The residue that stands out at this site is a tryptophan on a strand of the target, a broad aromatic surface set among arginines and aliphatic side chains. The target is a DUF6879 family protein from unclassified Streptomyces, and the binder is a 77-residue minibinder. Every structure here was computed, and every change in binding is a model's score of a predicted interface, not a measurement.

Target sequence: MAELVRSRRSSISRGVRMRRARIVSEPVSEYIKYEYDVTERHNVAAGEEVRWLPRRRAADLALPGADCWLIDQEIVIFNHIDGNGNWNPATGMEVRSDPATARMVDSAFESVGERAVPHTAYQPR

Starting binder: MSKLSKKERIKKRVLRQQNMTDLAIKIGRKKIRDEKRISRILKRFQEGDGDVSPVIEKIDEEDKGEEVPVDVQIINL

The predicted pose of the binder on its target:
Amino acid sequence: MAELVRSRRSSISRGVRMRRARIVSEPVSEYIKYEYDVTERHNVAAGEEVRWLPRRRAADLALPGADCWLIDQEIVIFNHIDGNGNWNPATGMEVRSDPATARMVDSAFESVGERAVPHTAYQPR
Amino acid sequence: MSKLSKKERIKKRVLRQQNMTDLAIKIGRKKIRDEKRISRILKRFQEGDGDVSPVIEKIDEEDKGEEVPVDVQIINL
């Protein structure tokens, strides 16, 4: 864990900016509660800007169908979880470089960001 | 079958998902870099240098020695 945090702090020092938006269903699961409990010492300590949005406040947003990363507003990487909650390393990452997908993810991220609250202001319910 | 408790499985899942961000960044930066490299090679060939071998070697050295700033937006659903 300390090596992960140190690695990400080094990336931030060299100009990597990371912004994370978490959409969550409340009351939160044990998985989400644990992610919340470690966010400060893992994600925030590594330089991520983390915001939270209860899913009921996102019901009218157009969102991607899977977790994803958007790199430099150009490359989208989808993180696919199967119906049992498992991740298959052979198919679990889908890399997209088409501009329309990048625009869709960027637009969704901004829409969530307008409503989401900073980690320091979020209390999981 | 699993010897791990539910809490331990949750911890492992969280760590794996966090490590995937570093992997995603590496993959995305490599793809962007490869696309730009191809464009630079083609442009210099078009400009009439005739021999692109030194250009390819120079571009490869530049890519190894530079940390390119990157912006990452992450959506977790």
């Amino acid at each position: 864990m300390a090596e992960l945090v140190r690695s990400r702090r080094s990336s931030i020092s060299r100009g990597v900016r990371m912004r994370r938006a978490r959409i969550v269903s409340e009351p939160v699961s044990e998985y989400i509660k644990y992610e919340y409990d470690v966010t400060e010492r893992h994600n925030v300590a590594a330089g991520e800007e983390v915001r939270w949005l209860p899913r009921r406040r996102a019901a009218d947003l157009a969102l991607p169908g899977a977790d994803c990363w958007l790199i430099d507003q150009e490359i989208v990487i989808f993180n696919h979880i199967d119906g049992n909650g498992n991740w298959n390393p052979a198919t679990g990452m889908e890399v997209r470089s088409d501009p329309a997908t990048a625009r869709m993810v960027d637009s969704a991220f901004e829409s969530v960001g307008e409503r989401a609250v900073p980690h320091t202001a979020y209390q999981p319910r | 079958m699993s010897k791990l408790s539910k809490k331990e499985r949750i911890k492992k899942r969280v760590l794996r998902q966090q490590n995937m961000t570093d992997l995603a960044i590496k993959i995305g930066r490599k793809k962007i870099r490869d696309e730009k490299r191809i464009s630079r090679i083609l442009k210099r060939f078009q400009e009439g240098d005739g021999d692109v071998s030194p250009v390819i070697e120079k571009i490869d050295e530049e890519d190894k020695g530079e940390e390119v700033p990157v912006d990452v937006q992450i959506i977790n659903l």

That tryptophan is target Trp69. In the starting model, the binder's first helix ran from the target's Glu30, Tyr31 and Tyr34 to Trp69, where Met20, Thr21 and Ala24 of the binder lay. Near the binder's C-terminus, a strand (residues 70–76) paired with the target's backbone. This starting design was the first reference.

## Round 1: Asp60→Leu

Asp60 sat on the binder's third helix and had no steady contact with the target. The replacement exchanged a charged side chain for a greasy one.

According to the prediction, the Asp60→Leu variant bound the target far better than the reference, so it became the new reference. Leu60 did not touch the target either. Small shifts appeared elsewhere, such as binder Arg16 packing on target Trp87, but the contacts do not explain so large a gain.

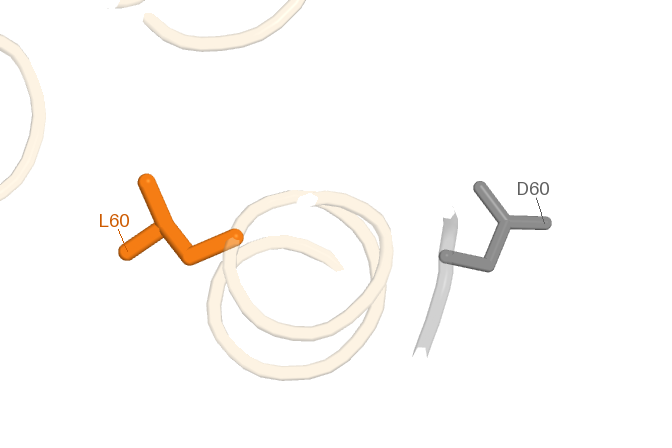
Asp60→Leu, with the old side chain gray, the new one orange and the old binder laid onto the new pose; no target residue (blue in these close-ups) is near enough to be drawn. The close-ups each come from a single predicted structure, whose polar contacts are dashed; the text goes by what most predictions agree on, which may be fewer bonds.

## Round 2: Gln18→Asn + Lys26→Glu

Both positions were on the first helix. Gln18 only grazed the target's Arg8 and His42, and Lys26 had no steady contact.

Following Gln18→Asn + Lys26→Glu, the target was predicted to be bound better than by the reference, and both replacements were carried forward with Leu60. Asn18 formed a hydrogen bond with target Asn43, while Glu26 still touched nothing. The new polar contact may have helped, but the two changes were never separated.

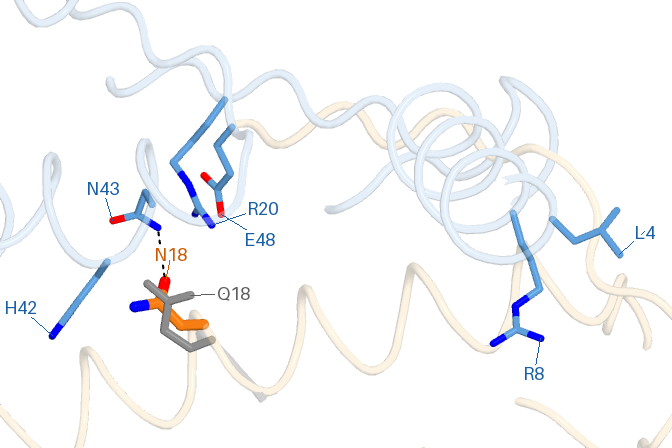
Gln18→Asn beside target residues Leu4, Arg8, Arg20, His42, Asn43 and Glu48.

## Round 3: Leu42→Ile + Phe45→Asn

These neighbors on the second helix both packed on target Met93. Leu42 also met Ile77, and Phe45 met Trp87.

After Leu42→Ile + Phe45→Asn, the binder was predicted to show a large loss in affinity relative to the reference, which stayed in place. Neither new side chain kept a steady contact, and binder Arg33 lost its salt bridge with target Glu74. Trading an aromatic ring for a small polar group probably suited this greasy patch poorly, though the pair cannot be split here.

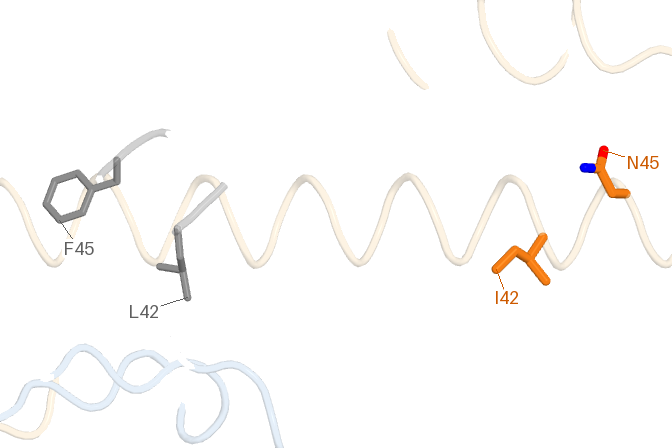
Leu42→Ile + Phe45→Asn, with the old binder laid onto the new pose; no target residue is near enough to be drawn.

## Round 4: Leu42→Asp + Asn76→Tyr

Leu42 again started on target Ile77 and Met93. Asn76, on the binder's strand, hydrogen-bonded to the target's Arg20, Arg22 and Asp67 and paired through its backbone with Ala21 and Ile23.

Leu42→Asp + Asn76→Tyr probably impaired binding, by a large predicted margin, and the reference did not change. Asp42 touched nothing. Tyr76 kept the backbone pairing and packed on Arg22 and Asp67, but its side-chain hydrogen bonds were gone. A charge is a likely misfit beside Ile77 and Met93, but either replacement could have done the harm.

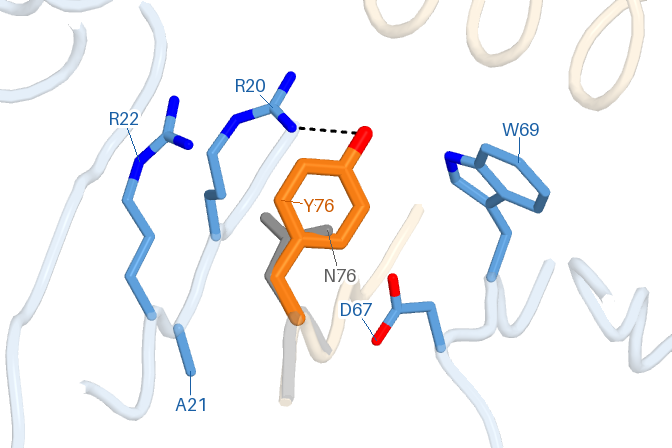
Asn76→Tyr beside target residues Arg20, Ala21, Arg22, Asp67 and Trp69.

## Round 5: Gly28→Asn + Ile38→Glu

Gly28, late in the first helix, barely reached the target's Ile71 and Asp72. Ile38, on the second helix, packed on Ile75 and Val95.

When introduced into this binder, Gly28→Asn + Ile38→Glu was predicted to impair binding to the target severely, so the reference stood. Asn28 packed on Ile71, while Glu38 only skimmed Ile75 and Val95. A charged side chain facing two aliphatic ones is a plausible cause, without clearing Asn28.

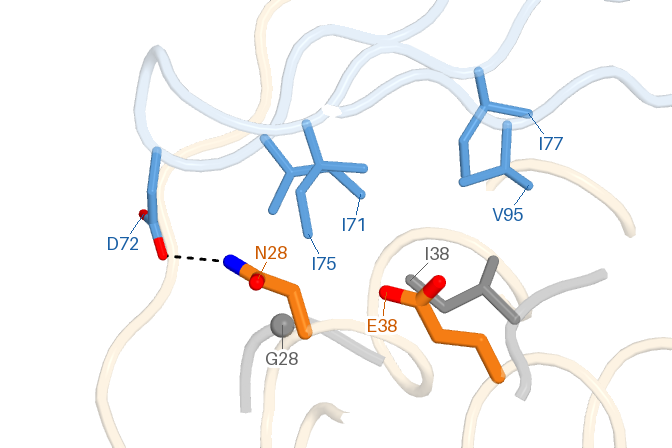
Gly28→Asn + Ile38→Glu beside target residues Ile71, Asp72, Ile75, Ile77 and Val95.

## Round 6: Asn18→Tyr + Gln46→Leu

Asn18 held its hydrogen bond to target Asn43. Gln46, on the second helix, packed on Trp87, and its side chain hydrogen-bonded to the backbone of Met93.

The predicted binding of the Asn18→Tyr + Gln46→Leu variant paralleled that of the reference, which was kept. Tyr18 packed on the target's His42 and Ala46, and Leu46 on Trp87, Gly92 and Met93. New packing may have made up for the lost hydrogen bonds.

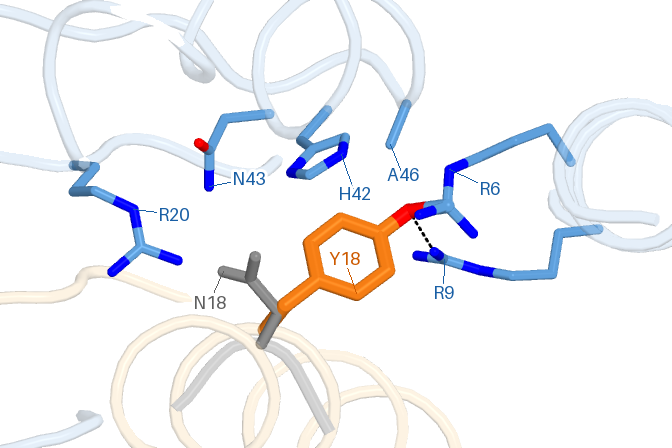
Asn18→Tyr beside target residues Arg6, Arg9, Arg20, His42, Asn43 and Ala46.

## Round 7: Val70→Leu + Gln73→Asp

Both residues belonged to the binder's strand. Val70 paired with the backbone of the target's Gly15 and Arg17 and packed on Val16. Gln73 paired with Leu70, hydrogen-bonded to Asp106, and packed on Arg19, Leu70 and Phe109.

According to the prediction, the Val70→Leu + Gln73→Asp variant bound the target far worse than the reference, which remained. Leu70 lost the pairing with Gly15. Asp73 gained a salt bridge with Arg19 but sat close to the target's Asp106 and Glu110, so repulsion between like charges may have outweighed it. The share of each replacement is unknown.

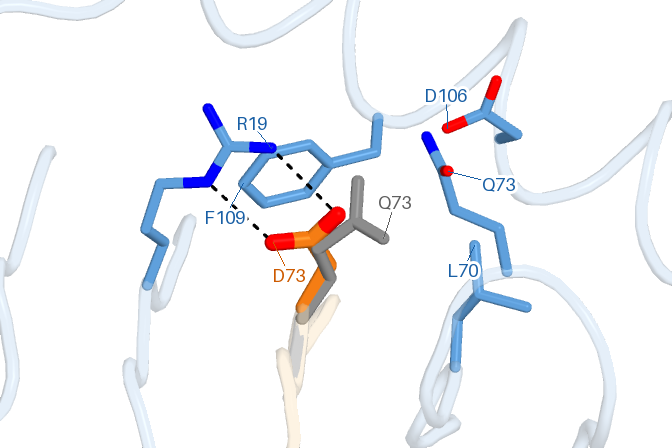
Gln73→Asp beside target residues Arg19, Leu70, Gln73, Asp106 and Phe109.

## Round 8: Lys11→Gln + Leu42→Met

Lys11, on the first helix, packed on target Tyr34. Leu42 was in its usual place against Ile77 and Met93.

Following Lys11→Gln + Leu42→Met, the target was predicted to be bound about as well as by the reference, which was retained. Gln11 still lay on Tyr34, and Met42 covered Ile77, Met93 and Val95. Methionine is greasy and flexible, which probably let it stand in for leucine here.

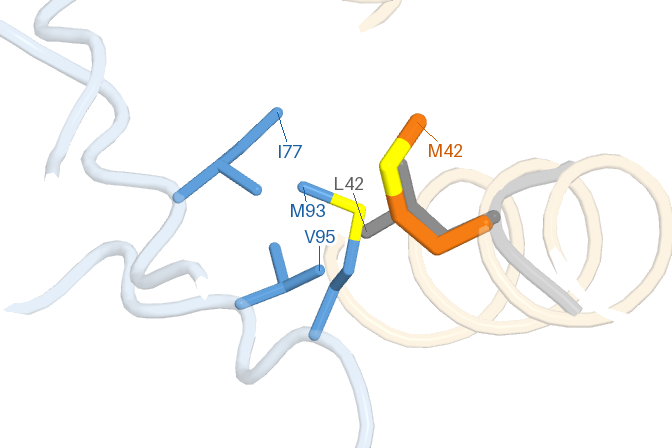
Leu42→Met beside target residues Ile77, Met93 and Val95.

## Round 9: Gly28→Leu

This round changed Gly28 alone, the residue that just reached target Ile71 and Asp72.

After Gly28→Leu, the binder was predicted to show a loss in affinity relative to the reference, which held. Yet Leu28 packed on the target's Ile71 and Ile75. The contacts do not account for the loss; perhaps there was little room for the added bulk.

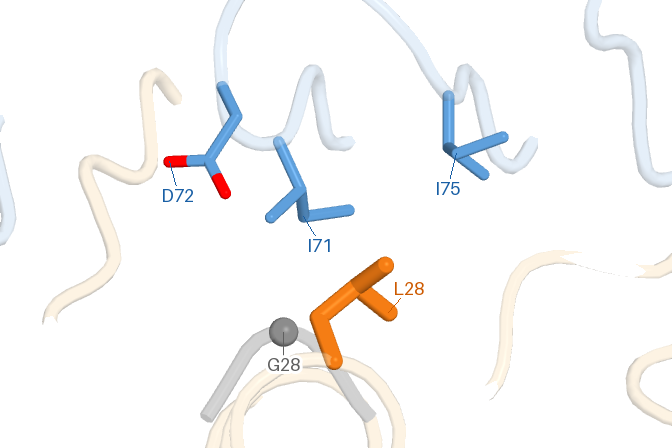
Gly28→Leu beside target residues Ile71, Asp72 and Ile75.

## Round 10: Ala24→Leu + Glu35→Gln

Ala24 packed on target Trp69 and Ile71. Glu35, at the start of the second helix, packed on Val95, Arg96 and Ser97 and hydrogen-bonded to Ser97, both side chain and backbone.

Ala24→Leu + Glu35→Gln probably made no real difference to binding, by the model's estimate, and the reference was unchanged. Leu24 added Ile77 to its contacts. Gln35 kept its hydrogen bonds to Ser97 and gained one to the backbone of Val95, which suggests that polarity mattered more here than charge.

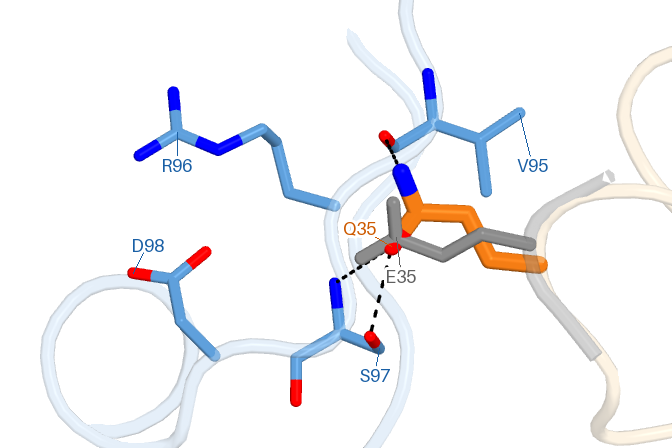
Glu35→Gln beside target residues Val95, Arg96, Ser97 and Asp98.

## Round 11: Arg13→Ile + Arg29→Tyr

Both arginines were on the first helix. Arg13 packed on target Tyr31, and Arg29 had only a passing contact with Val16.

When introduced into this binder, Arg13→Ile + Arg29→Tyr was predicted to have almost no effect on binding to the target, and the reference stayed. Ile13 still packed on Tyr31, and Tyr29 had no steady contact. Little was lost at either position, which probably explains the result.

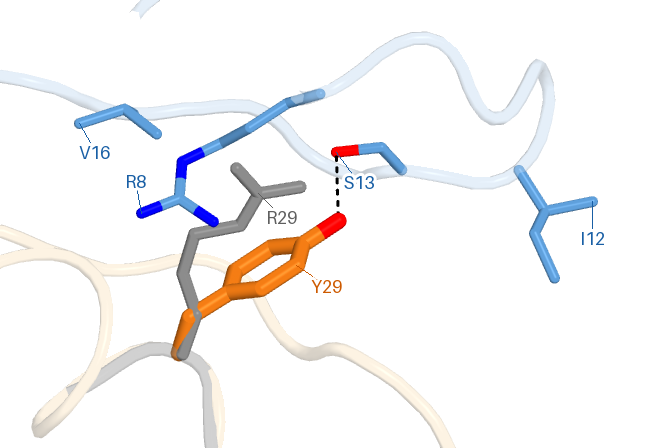
Arg29→Tyr beside target residues Arg8, Ile12, Ser13 and Val16.

## Round 12: Phe45→Gln

Phe45 was now replaced on its own. Its ring packed on target Trp87 and Met93.

The predicted binding of the Phe45→Gln variant fell far below that of the reference, which was kept. Gln45 made no steady contact, and binder Arg33 lost its salt bridge with target Glu74. A polar side chain probably could not replace the ring's packing.

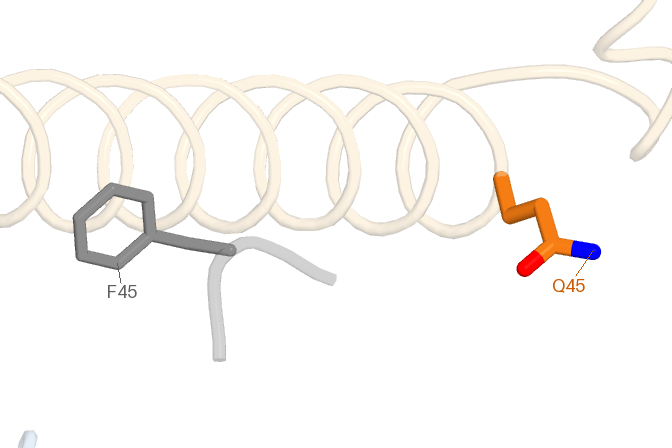
Phe45→Gln, with the old binder laid onto the new pose; no target residue is near enough to be drawn.

## Round 13: Leu42→Met + Asp71→Ser

Leu42 packed on target Ile77 and Met93. Asp71, on the strand, formed a salt bridge with Arg19 and backbone hydrogen bonds with Asp72.

According to the prediction, the Leu42→Met + Asp71→Ser variant bound the target far worse than the reference, which remained. Ser71 kept the backbone bonds but lost the salt bridge. Met42 had been tolerated in Round 8, so the missing charge is the likelier cause, but Met42 now packed differently, on Trp87, Pro89 and Met93.

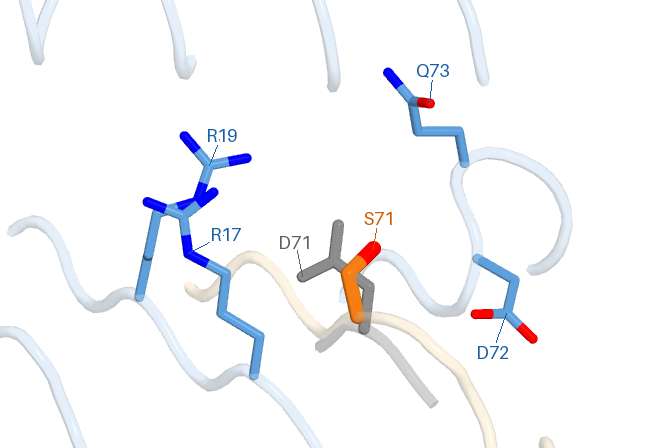
Asp71→Ser beside target residues Arg17, Arg19, Asp72 and Gln73.

## Round 14: Gly28→Arg + Ile74→Glu

Gly28 still barely met the target. Ile74, on the strand, packed on Arg20 and Trp69 and paired with the backbone of Arg19 and Ala21.

Following Gly28→Arg + Ile74→Glu, the target was predicted to be bound far worse than by the reference, which stood. Yet Arg28 formed a salt bridge with target Asp72, and Glu74 of the binder formed one with Arg20 and a hydrogen bond with Trp69. The contacts do not explain the loss; the cost of placing a charge against Trp69 is one possibility.

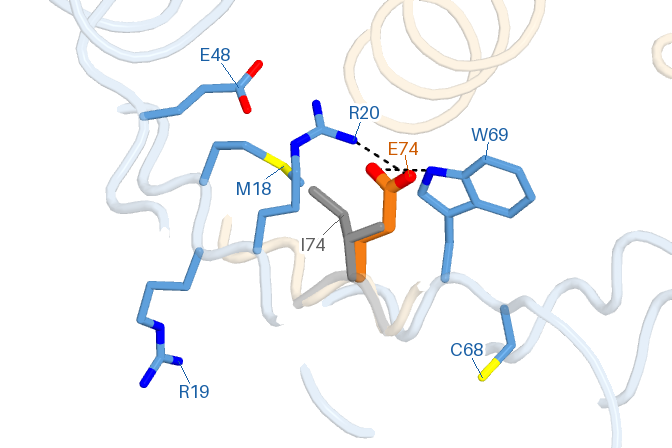
Ile74→Glu beside target residues Met18, Arg19, Arg20, Glu48, Cys68 and Trp69.

## Round 15: Arg13→Asp

Arg13 packed on target Tyr31, and this replacement reversed its charge.

After Arg13→Asp, the binder was predicted to show near parity in affinity with the reference, which was kept. Asp13 still packed on Tyr31. Charge at this position probably matters little.

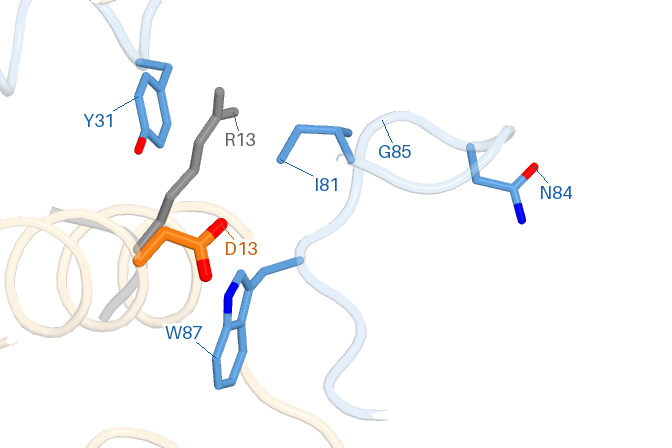
Arg13→Asp beside target residues Tyr31, Ile81, Asn84, Gly85 and Trp87.

## Round 16: Leu42→Phe

Leu42, on target Ile77 and Met93, was replaced alone by a larger aromatic residue.

Leu42→Phe probably impaired binding, with a large predicted loss, and the reference was unchanged. Phe42 had no steady contact, and neighboring Phe45 no longer packed on Trp87. The ring was probably too bulky for leucine's place.

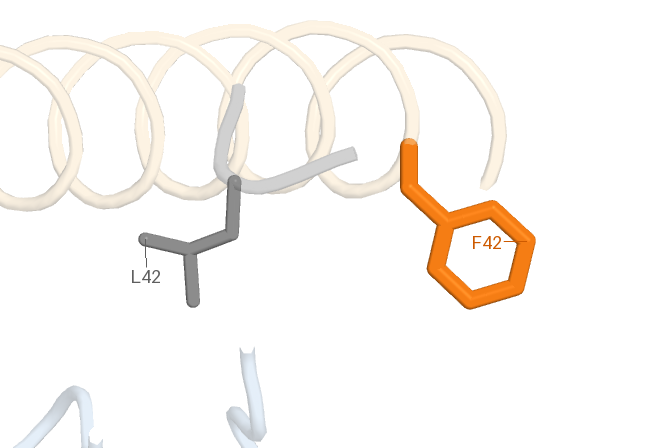
Leu42→Phe, with the old binder laid onto the new pose; no target residue is near enough to be drawn.

## The final design and what the target wants

The best design overall was the reference set in Round 2, carrying Asp60→Leu, Gln18→Asn and Lys26→Glu. It was predicted to bind far better than the starting binder.

Final binder: MSKLSKKERIKKRVLRQNNMTDLAIEIGRKKIRDEKRISRILKRFQEGDGDVSPVIEKILEEDKGEEVPVDVQIINL

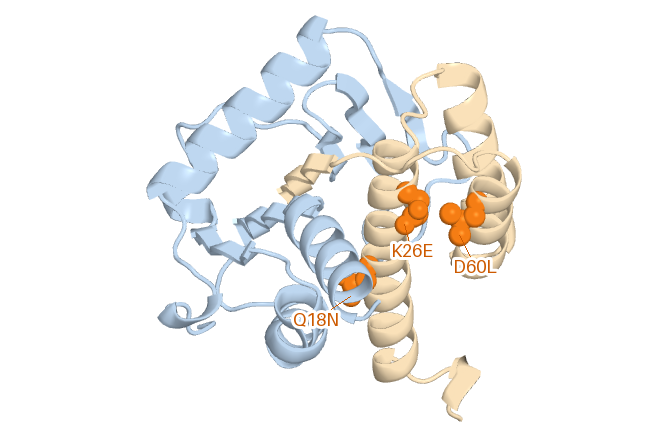
The whole final complex, target pale blue and binder pale orange, with the side chains that differ from the start (Asn18, Glu26 and Leu60) as orange spheres.

The predictions favor a greasy second helix against the target's Ile75, Ile77, Trp87, Met93 and Val95. Position 45 wants an aromatic ring, since glutamine alone cost a great deal. Position 42 wants leucine: phenylalanine alone was far worse, and methionine held up in one pairing but not in another. Isoleucine suits position 38, though glutamate was tried there only alongside a second change.

On the binder's strand, they favor keeping the backbone pairing and side chains matched to their neighbors: an acid at 71 for Arg19, a neutral polar group at 73 near Asp106, an aliphatic one at 74 over Trp69, and asparagine at 76 near Arg20, Arg22 and Asp67. Each of these was tested only in a pair, so the evidence is suggestive.

Glycine is the safest choice at position 28. Leucine alone was worse, and asparagine and arginine both appeared in losing pairs, even where contacts were gained. Position 13 is forgiving, and changes at 11, 18, 24, 35 and 46 were tolerated in the pairs tried.

What to avoid is a charged or small polar side chain in the greasy patch, or an acid near Asp106. Contacts are also an incomplete guide: leucine at position 60 brought a large predicted gain without touching the target.